The target presents a helical surface of mixed character. Leucines, alanines and a methionine offer greasy patches, while lysines stand among them and around the edge. The problem for a binder is to cover the greasy parts without leaving those positive charges unanswered.

The target is a Retrotransposon Copia-like N-terminal domain-containing protein from Pentapetalae, possibly a single domain of it. The binding effects described here, like the structures, were computed, not measured in a laboratory.

Target sequence: MCLVSTLLDGNNYLPWSKTVKLALGAKMKLGFINGKTVKPKEDSEEYEQWIRNDCMVRSWILNSISKEIVEAFLYTSSAHELWEELASRYGESNGPMVYQLQREIASA

Starting binder, 80 residues: PSITFEEFQKRLQELGEGKGSLRDYILISEIFSLSKVSPKELFERLLDAAYDEDEEATVEDFLETLAQNANAIKLALRNQ

Computed backbone of the complex, before any changes:
Amino acid sequence: MCLVSTLLDGNNYLPWSKTVKLALGAKMKLGFINGKTVKPKEDSEEYEQWIRNDCMVRSWILNSISKEIVEAFLYTSSAHELWEELASRYGESNGPMVYQLQREIASA
Amino acid sequence: PSITFEEFQKRLQELGEGKGSLRDYILISEIFSLSKVSPKELFERLLDAAYDEDEEATVEDFLETLAQNANAIKLALRNQ
Repeated sequence: MCLVSTLLDGNNYLPWSKTVKLALGAKMKLGFINGKTVKPKEDSEEYEQWIRNDCMVRSWILNSISKEIVEAFLYTSSAHELWEELASRYGESNGPMVYQLQREIASA
Repeated sequence: PSITFEEFQKRLQELGEGKGSLRDYILISEIFSLSKVSPKELFERLLDAAYDEDEEATVEDFLETLAQNANAIKLALRNQ
């Protein structure tokens, strides 16, 4: 299942992430990406349902990422870890820094 | 953001009375028509998903965000 009509392509993180969060919010799964649905103890009764949901959310997010870049995220082990890695690599804070460095190099 | 459900309801009602975008009114009304929970509960879920706790947004920003993402939200709701 894919949560979006336009896959993440490295240039559309902000609108893509908003759409994904809204879709997960509507499904009551937002807690799996923001850390609020905490992983229970593996021997608890809640664990099997939690891990099933976490794997499902992770799969939905991976299917919402373009094939060109998705392989870099397959190492992640939870929906929350996946979401944090995506924010780290594609968050807006990286774009202005890369642009500024490119300008400094060009003017050197 | 500090958007209340009452403020959201009032502004959405005003769209339906012709005091704003008819298209946005239709799209947002379709979202809420698919809800299996109360309108207030769905509002809270979508507001929490749309903005971080310290992020600033007006009710007009939120209405626009819902309209722009209506197809993804409706698809997500239909699978429940």

In the starting model, helices 3 and 4 of the binder did most of the work. From helix 3, L46 covered target L22 and A26, and A49 sat against K21, L22 and L30. From helix 4, N69 hydrogen-bonded to T19, and A76 nestled against A23 and K27. Each round below changed the best design so far, called the parent.

## Round 1: positions 45, 50 and 72

The mutations were R to E at position 45, A to L at position 50 and A to N at position 72. The triple mutant was far inferior to the parent by the score, so the starting design remained the parent.

R45 had rested on target M28, and E45 still did, also reaching G25. L50 gained contact with L22, but the hydrogen bond from the backbone of A50 to K18 disappeared. N72's side chain bonded to the backbone of L3. Elsewhere, the binder's D48 formed a salt bridge with K36, while N69 lost its hydrogen bond to T19. That lost polar contact may have outweighed the gains, though the three mutations can't be separated.

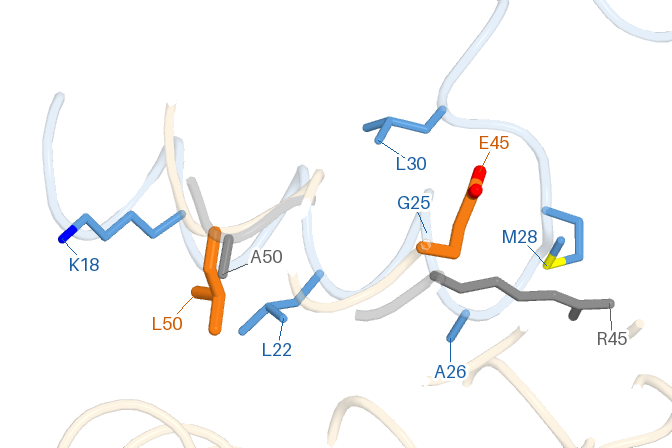
Binder mutations R45E and A50L near target residues L22, G25, A26 and M28, with the old side chains in gray, the new ones in orange and the target's residues in blue. Here and below, any dashes link polar atoms that lie close in one sampled model; the description keeps to bonds found in a majority of the models.

## Round 2: positions 46, 48 and 50

This round combined L to F at position 46, D to E at position 48 and A to L at position 50. The calculation favored the combination over the parent, and all three mutations were carried forward.

F46 kept L46's place against target L22 and A26, now with an aromatic ring. D48 had only grazed L30 and K36; E48 lay firmly against L30, hydrogen-bonded to N34 and formed a salt bridge with K36. L50 rested on K18 and L22, although the backbone bond from position 50 to K18 was lost again. The longer acidic side chain at 48 probably helped by answering the lysine's charge, but no variant isolated its share.

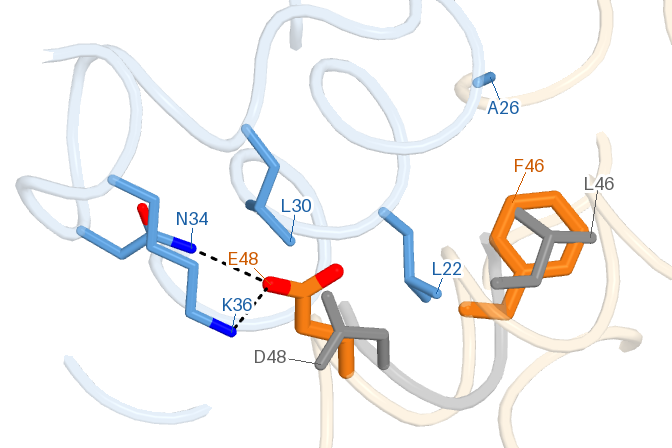
Binder mutations L46F and D48E beside target residues L22, A26, L30, N34 and K36.

## Round 3: positions 12, 37 and 45

Here L became I at position 12, V became K at position 37 and R became E at position 45. The result was inferior by the score, and the parent stayed in place.

Position 12, in helix 1, had no steady contact with the target before or after. V37, in a loop, had rested on target M28, and K37 did too. R45 and E45 both touched G25 and M28. A charged lysine may suit the greasy methionine less well than valine, but the contacts were essentially unchanged and don't settle which mutation was at fault.

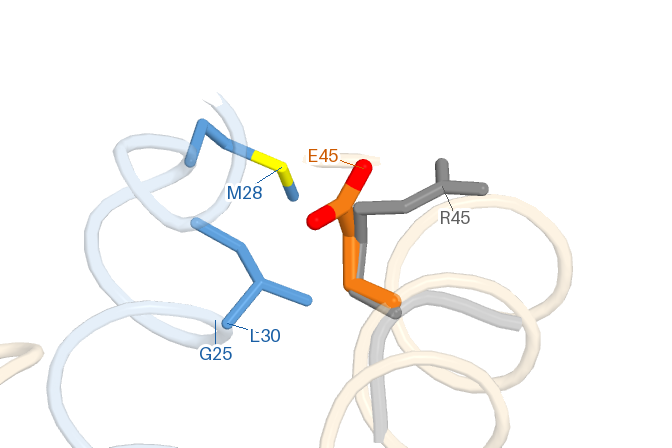
Binder mutation R45E near target residues G25, M28 and L30.

## Round 4: positions 49, 69 and 76

The mutations were A to R at position 49, N to K at position 69 and A to F at position 76. Together they were strongly disfavored by the calculation, leaving the parent unchanged.

In the parent, A49 fitted against target K21, L22 and L30, N69 bonded to T19 and touched L22, and A76 met A23 and K27, with its backbone bonded to K27. The model found no reliable placement for the triple mutant, so there were no new contacts to compare. Arginine's bulk and positive charge next to K21 offer one plausible reason, but the other two mutations may have contributed.

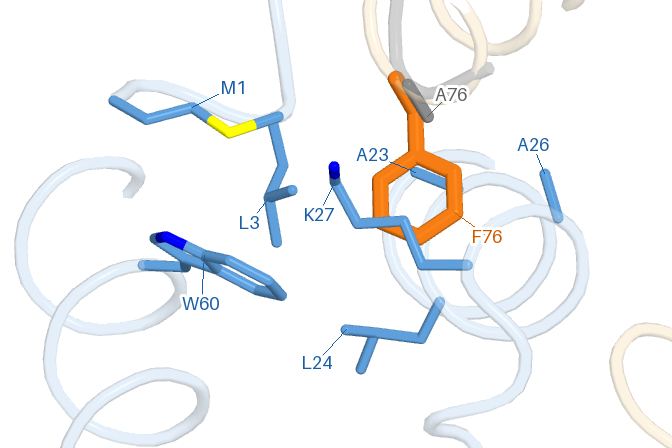
Binder mutation A76F, laid onto the parent's pose, near target residues L3, A23, K27 and W60.

## Round 5: positions 75 and 80

L to E at position 75 was paired with Q to G at position 80. The score left the pair about level with the parent, which was kept.

L75, on helix 4, had only brushed target C2, and E75 made no steady contact. Q80's side chain had bonded to the backbone of A26; glycine has no side chain to do so, and G80 merely grazed K27. The loss of that bond appeared to cost little in this pairing, although one mutation could have masked the other's effect.

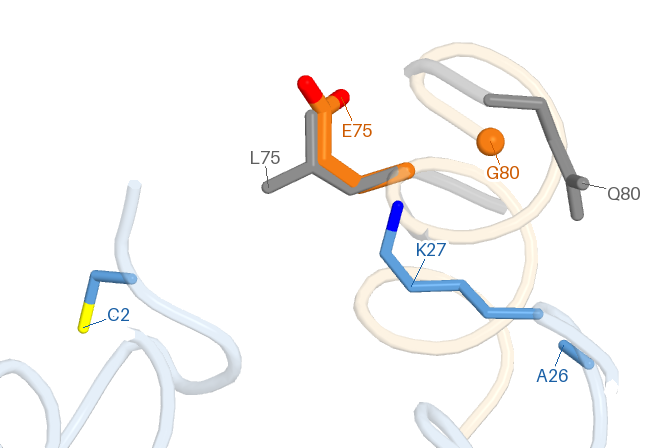
Binder mutations L75E and Q80G near target residues C2, A26 and K27.

## Round 6: positions 42 and 49

L to M at position 42 came with A to L at position 49. This pair was far inferior by the score, and the parent survived.

L42 had made only light contact with target G25, A26 and M28, whereas A49 sat directly against K21, L22 and L30. The mutant complex had no dependable modelled arrangement. Leucine may simply have been too large for alanine's place, though L42M was present as well.

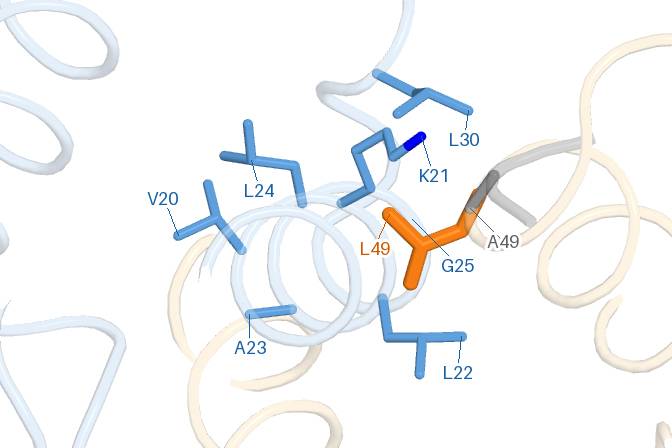
Binder mutation A49L, laid onto the parent's pose, near target residues K21, L22 and L30.

## Round 7: positions 76 and 79

A to F at position 76 was joined by N to Q at position 79. The calculation strongly disfavored the pair, so neither mutation was kept.

This time the complex could be read. F76 still touched target A23 and K27 and added L3 and W60, but the backbone hydrogen bond from position 76 to K27 was gone. Q79 kept N79's contact with M1, yet its own backbone bond to K27 was also lost. The large ring may have gained surface at the expense of a closer fit.

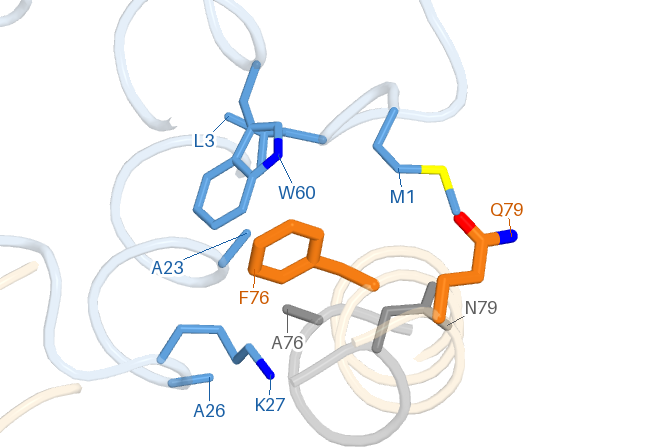
Binder mutations A76F and N79Q near target residues M1, L3, A23, K27 and W60.

## Round 8: positions 45 and 75

The mutations were R to E at position 45 and L to K at position 75. The double mutant was superior to the parent by the score, and both mutations were carried forward.

E45 touched the same target residues as R45, G25 and M28. At position 75, where leucine had only brushed C2, lysine's side chain made a hydrogen bond to the backbone of C2. That new bond is a likely contributor, but R45E wasn't tested apart from it.

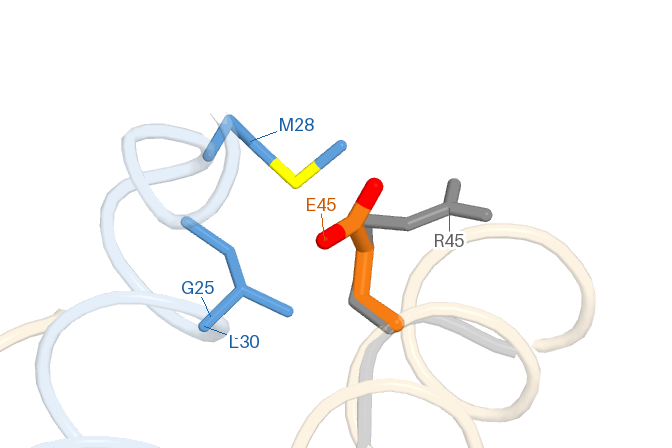
Binder mutation R45E near target residues G25, M28 and L30.

## Round 9: positions 45, 48 and 50

E became A at position 45, E became M at position 48 and L became I at position 50. The trio fell far below the parent by the score and was dropped.

A45 still rested on target G25 and M28. M48 kept E48's contact with L30 but lost both the hydrogen bond to N34 and the salt bridge with K36. I50 held on to L22 and let go of K18. Methionine carries no charge with which to answer K36, a probable part of the loss.

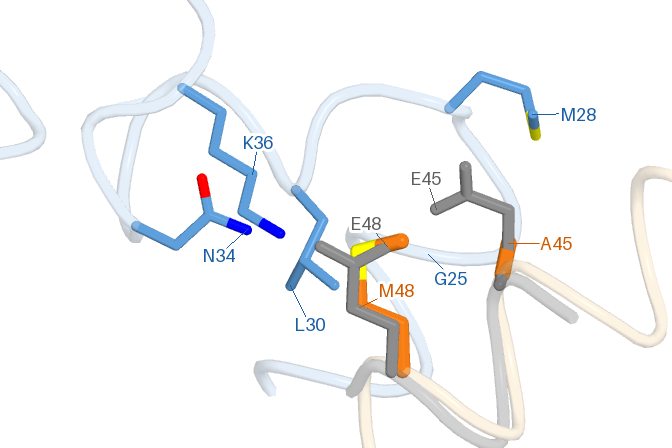
Binder mutations E45A and E48M near target residues G25, M28, L30, N34 and K36.

## Round 10: positions 37 and 45

V to I at position 37 was tried with E to R at position 45, which restored the original arginine. The calculation disfavored this pair, and the parent held.

I37 rested on target M28 just as V37 had, and R45 met G25 and M28 just as E45 had. The listed contacts were the same before and after, so they don't explain the drop.

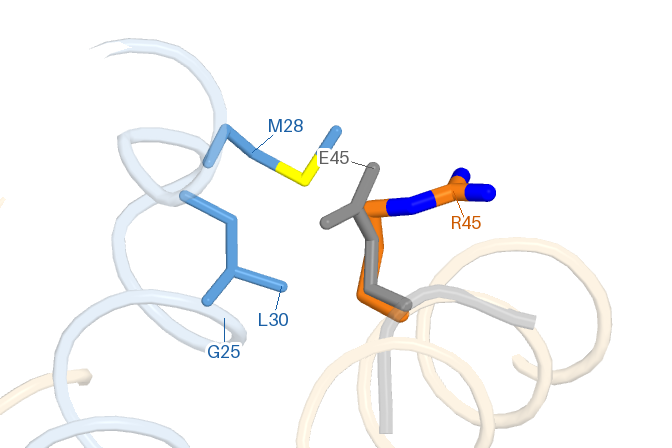
Binder mutation E45R near target residues G25, M28 and L30.

## Round 11: positions 49 and 69

A to D at position 49 accompanied N to M at position 69. By the score, the pair was far inferior to the parent, which remained.

A49's backbone had bonded to target K21 while its small side chain met K21, L22 and L30. N69 had bonded to T19 and rested on T19 and L22. No trustworthy pose emerged for the mutant. Methionine's side chain cannot replace asparagine's amide in that polar contact, but A49D may have been just as harmful.

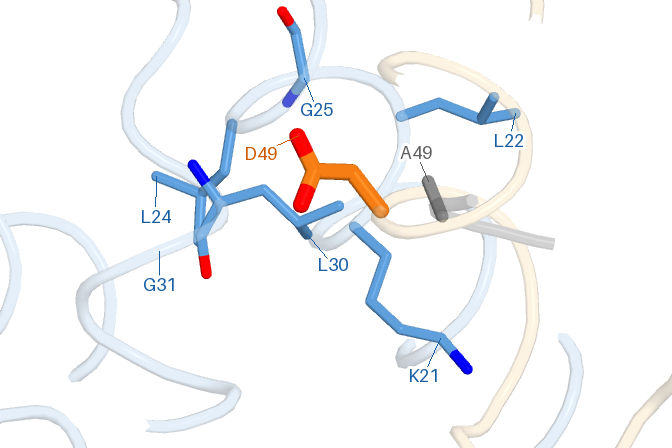
Binder mutation A49D, laid onto the parent's pose, near target residues K21, L22 and L30.

## Round 12: positions 46 and 49

This round changed F to M at position 46 and A to N at position 49. The outcome was strongly disfavored by the calculation, and the parent was retained.

F46 had covered target L22 and A26, with A49 beside it against K21, L22 and L30. The mutant's placement was too uncertain to interpret. Asparagine is larger and more polar than alanine, a likely poor match for the leucines, but the loss of the aromatic ring at 46 can't be ruled out.

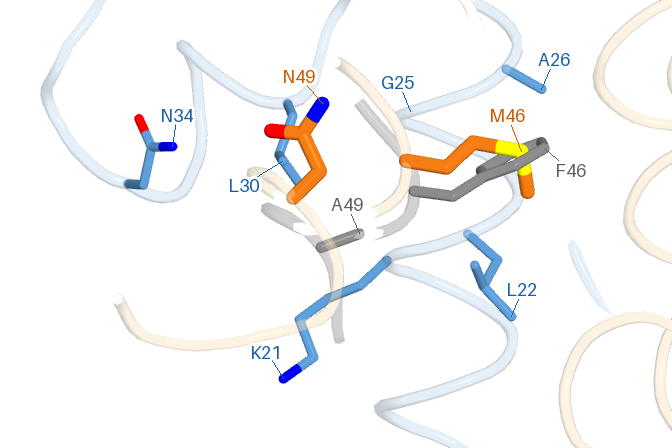
Binder mutations F46M and A49N, laid onto the parent's pose, near target residues K21, L22, A26 and L30.

## Round 13: positions 46 and 49

The same two positions changed again, F to E at 46 and A to E at 49. The double mutant was far inferior by the score, and the parent was untouched.

Both sites had lain against target L22, with F46 also on A26 and A49 also on K21 and L30. Again the model could not settle on a pose. Two negative charges facing a largely greasy patch probably hurt, even with K21 nearby.

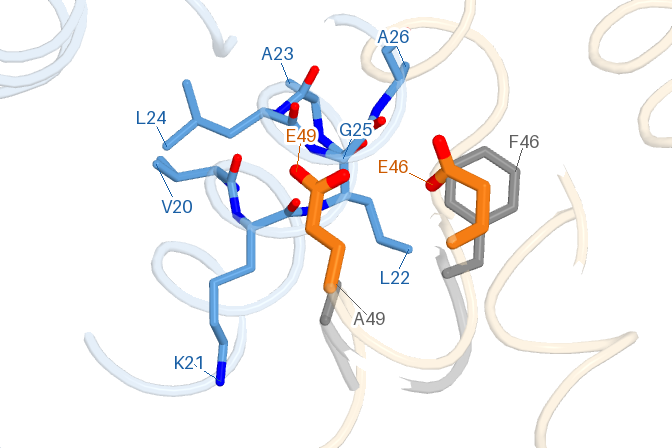
Binder mutations F46E and A49E, laid onto the parent's pose, near target residues K21, L22 and A26.

## Round 14: positions 48, 49 and 72

The mutations were E to G at position 48, A to Y at position 49 and A to M at position 72. The calculation strongly disfavored them as a set, and the parent stood.

E48 had held target N34 and K36, A49 had fitted against K21, L22 and L30, and A72 had lightly touched L3, T19 and A23. The mutant gave no reliable interface. Glycine has no side chain to form the salt bridge with K36, but the much larger groups at 49 and 72 leave the cause open.

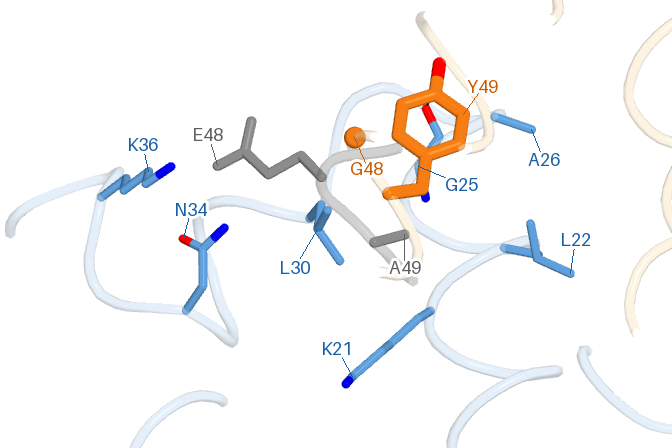
Binder mutations E48G and A49Y near target residues K21, L22, L30, N34 and K36.

## Round 15: positions 48, 72 and 76

E became I at position 48, A became L at position 72 and A became I at position 76. The trio was inferior by the score, and the parent kept its place.

I48 still met target L30 but lost N34 and K36. L72 grazed L3 and T19. I76 kept A23 and K27 and added L3, but lost the backbone bond to K27. N69's hydrogen bond to T19 also vanished. The added greasy contact apparently did not repay the lost polar ones.

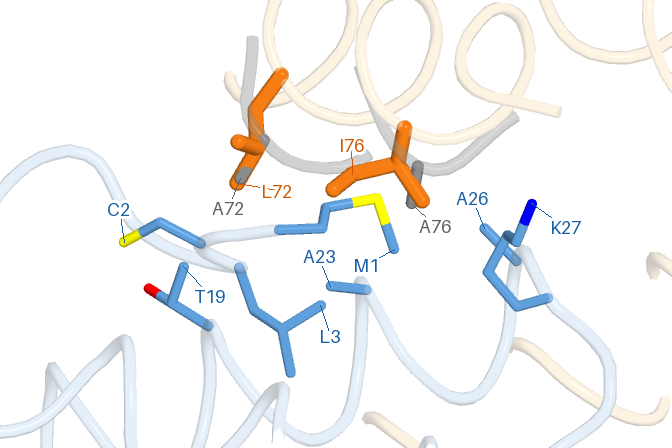
Binder mutations A72L and A76I near target residues L3, T19, A23 and K27.

## Round 16: positions 76 and 77

A to P at position 76 was paired with L to E at position 77. The pair was far inferior by the score and was not adopted.

A76 had rested on target A23 and K27, with its backbone bonded to K27, while L77 had covered A26. The mutant complex had no dependable pose. Proline fits poorly within a helix, which may have disturbed helix 4, and the charge at 77 may have added to the problem.

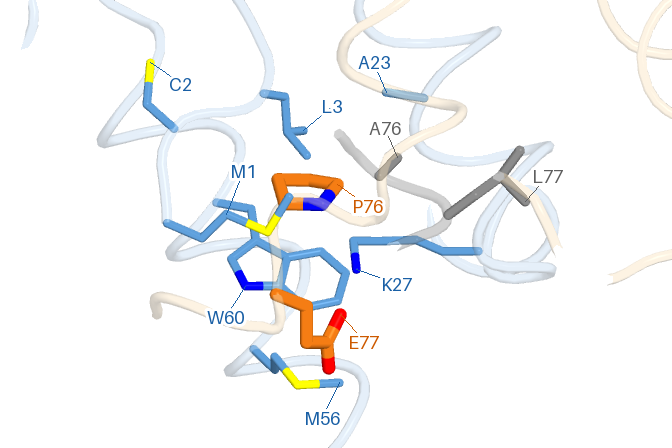
Binder mutations A76P and L77E, laid onto the parent's pose, near target residues A23 and K27.

## The best design

The best design was the parent set in round 8. It carried E45, F46, E48, L50 and K75, and by the score it was far superior to the start.

Best binder sequence: PSITFEEFQKRLQELGEGKGSLRDYILISEIFSLSKVSPKELFEEFLEALYDEDEEATVEDFLETLAQNANAIKKALRNQ

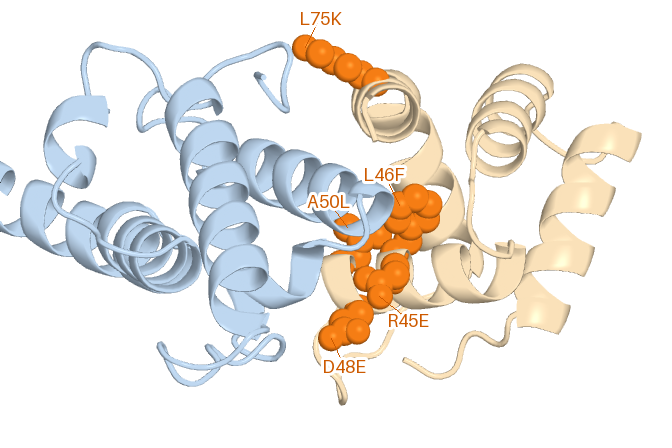
The whole complex, with the target in pale blue, the binder in pale orange and the side chains that differ from the start as orange spheres.

## What this target wants from a binder

The predictions favor a greasy core on helix 3 with an acidic residue at its edge. Position 46 should carry a large hydrophobic side chain over target L22 and A26; phenylalanine served in the best design. Leucine at 50 can add cover on K18 and L22, though it appeared in both a losing and a winning set. Glutamate at 48 has the clearest polar role, reaching N34 and K36, and every set that removed it lost ground.

Position 49 calls for something small. Alanine fits against K21, L22 and L30, and every larger replacement, whether charged, polar or greasy, came in a set that was predicted to be far worse. Position 76 also favors alanine, beside A23 and K27: phenylalanine, isoleucine and proline all appeared in losing sets, even where the bulkier side chains gained contacts.

On helix 4, asparagine at 69 is worth keeping for T19, and leucine at 77 for A26, though both were changed only alongside other residues. Lysine at 75 can reach the backbone of C2. Glutamate at 45 belongs to the best design, but its contacts match arginine's and its record in combinations is mixed, so that preference is tentative. The same caution applies to valine at 37, whose replacements lost only in company.

Above all, the predictions warn against trading a close fit or a well-placed polar contact for sheer bulk. Since the mutations were always tested in groups, single changes at 45, 49 and 76 would be the most instructive next comparisons.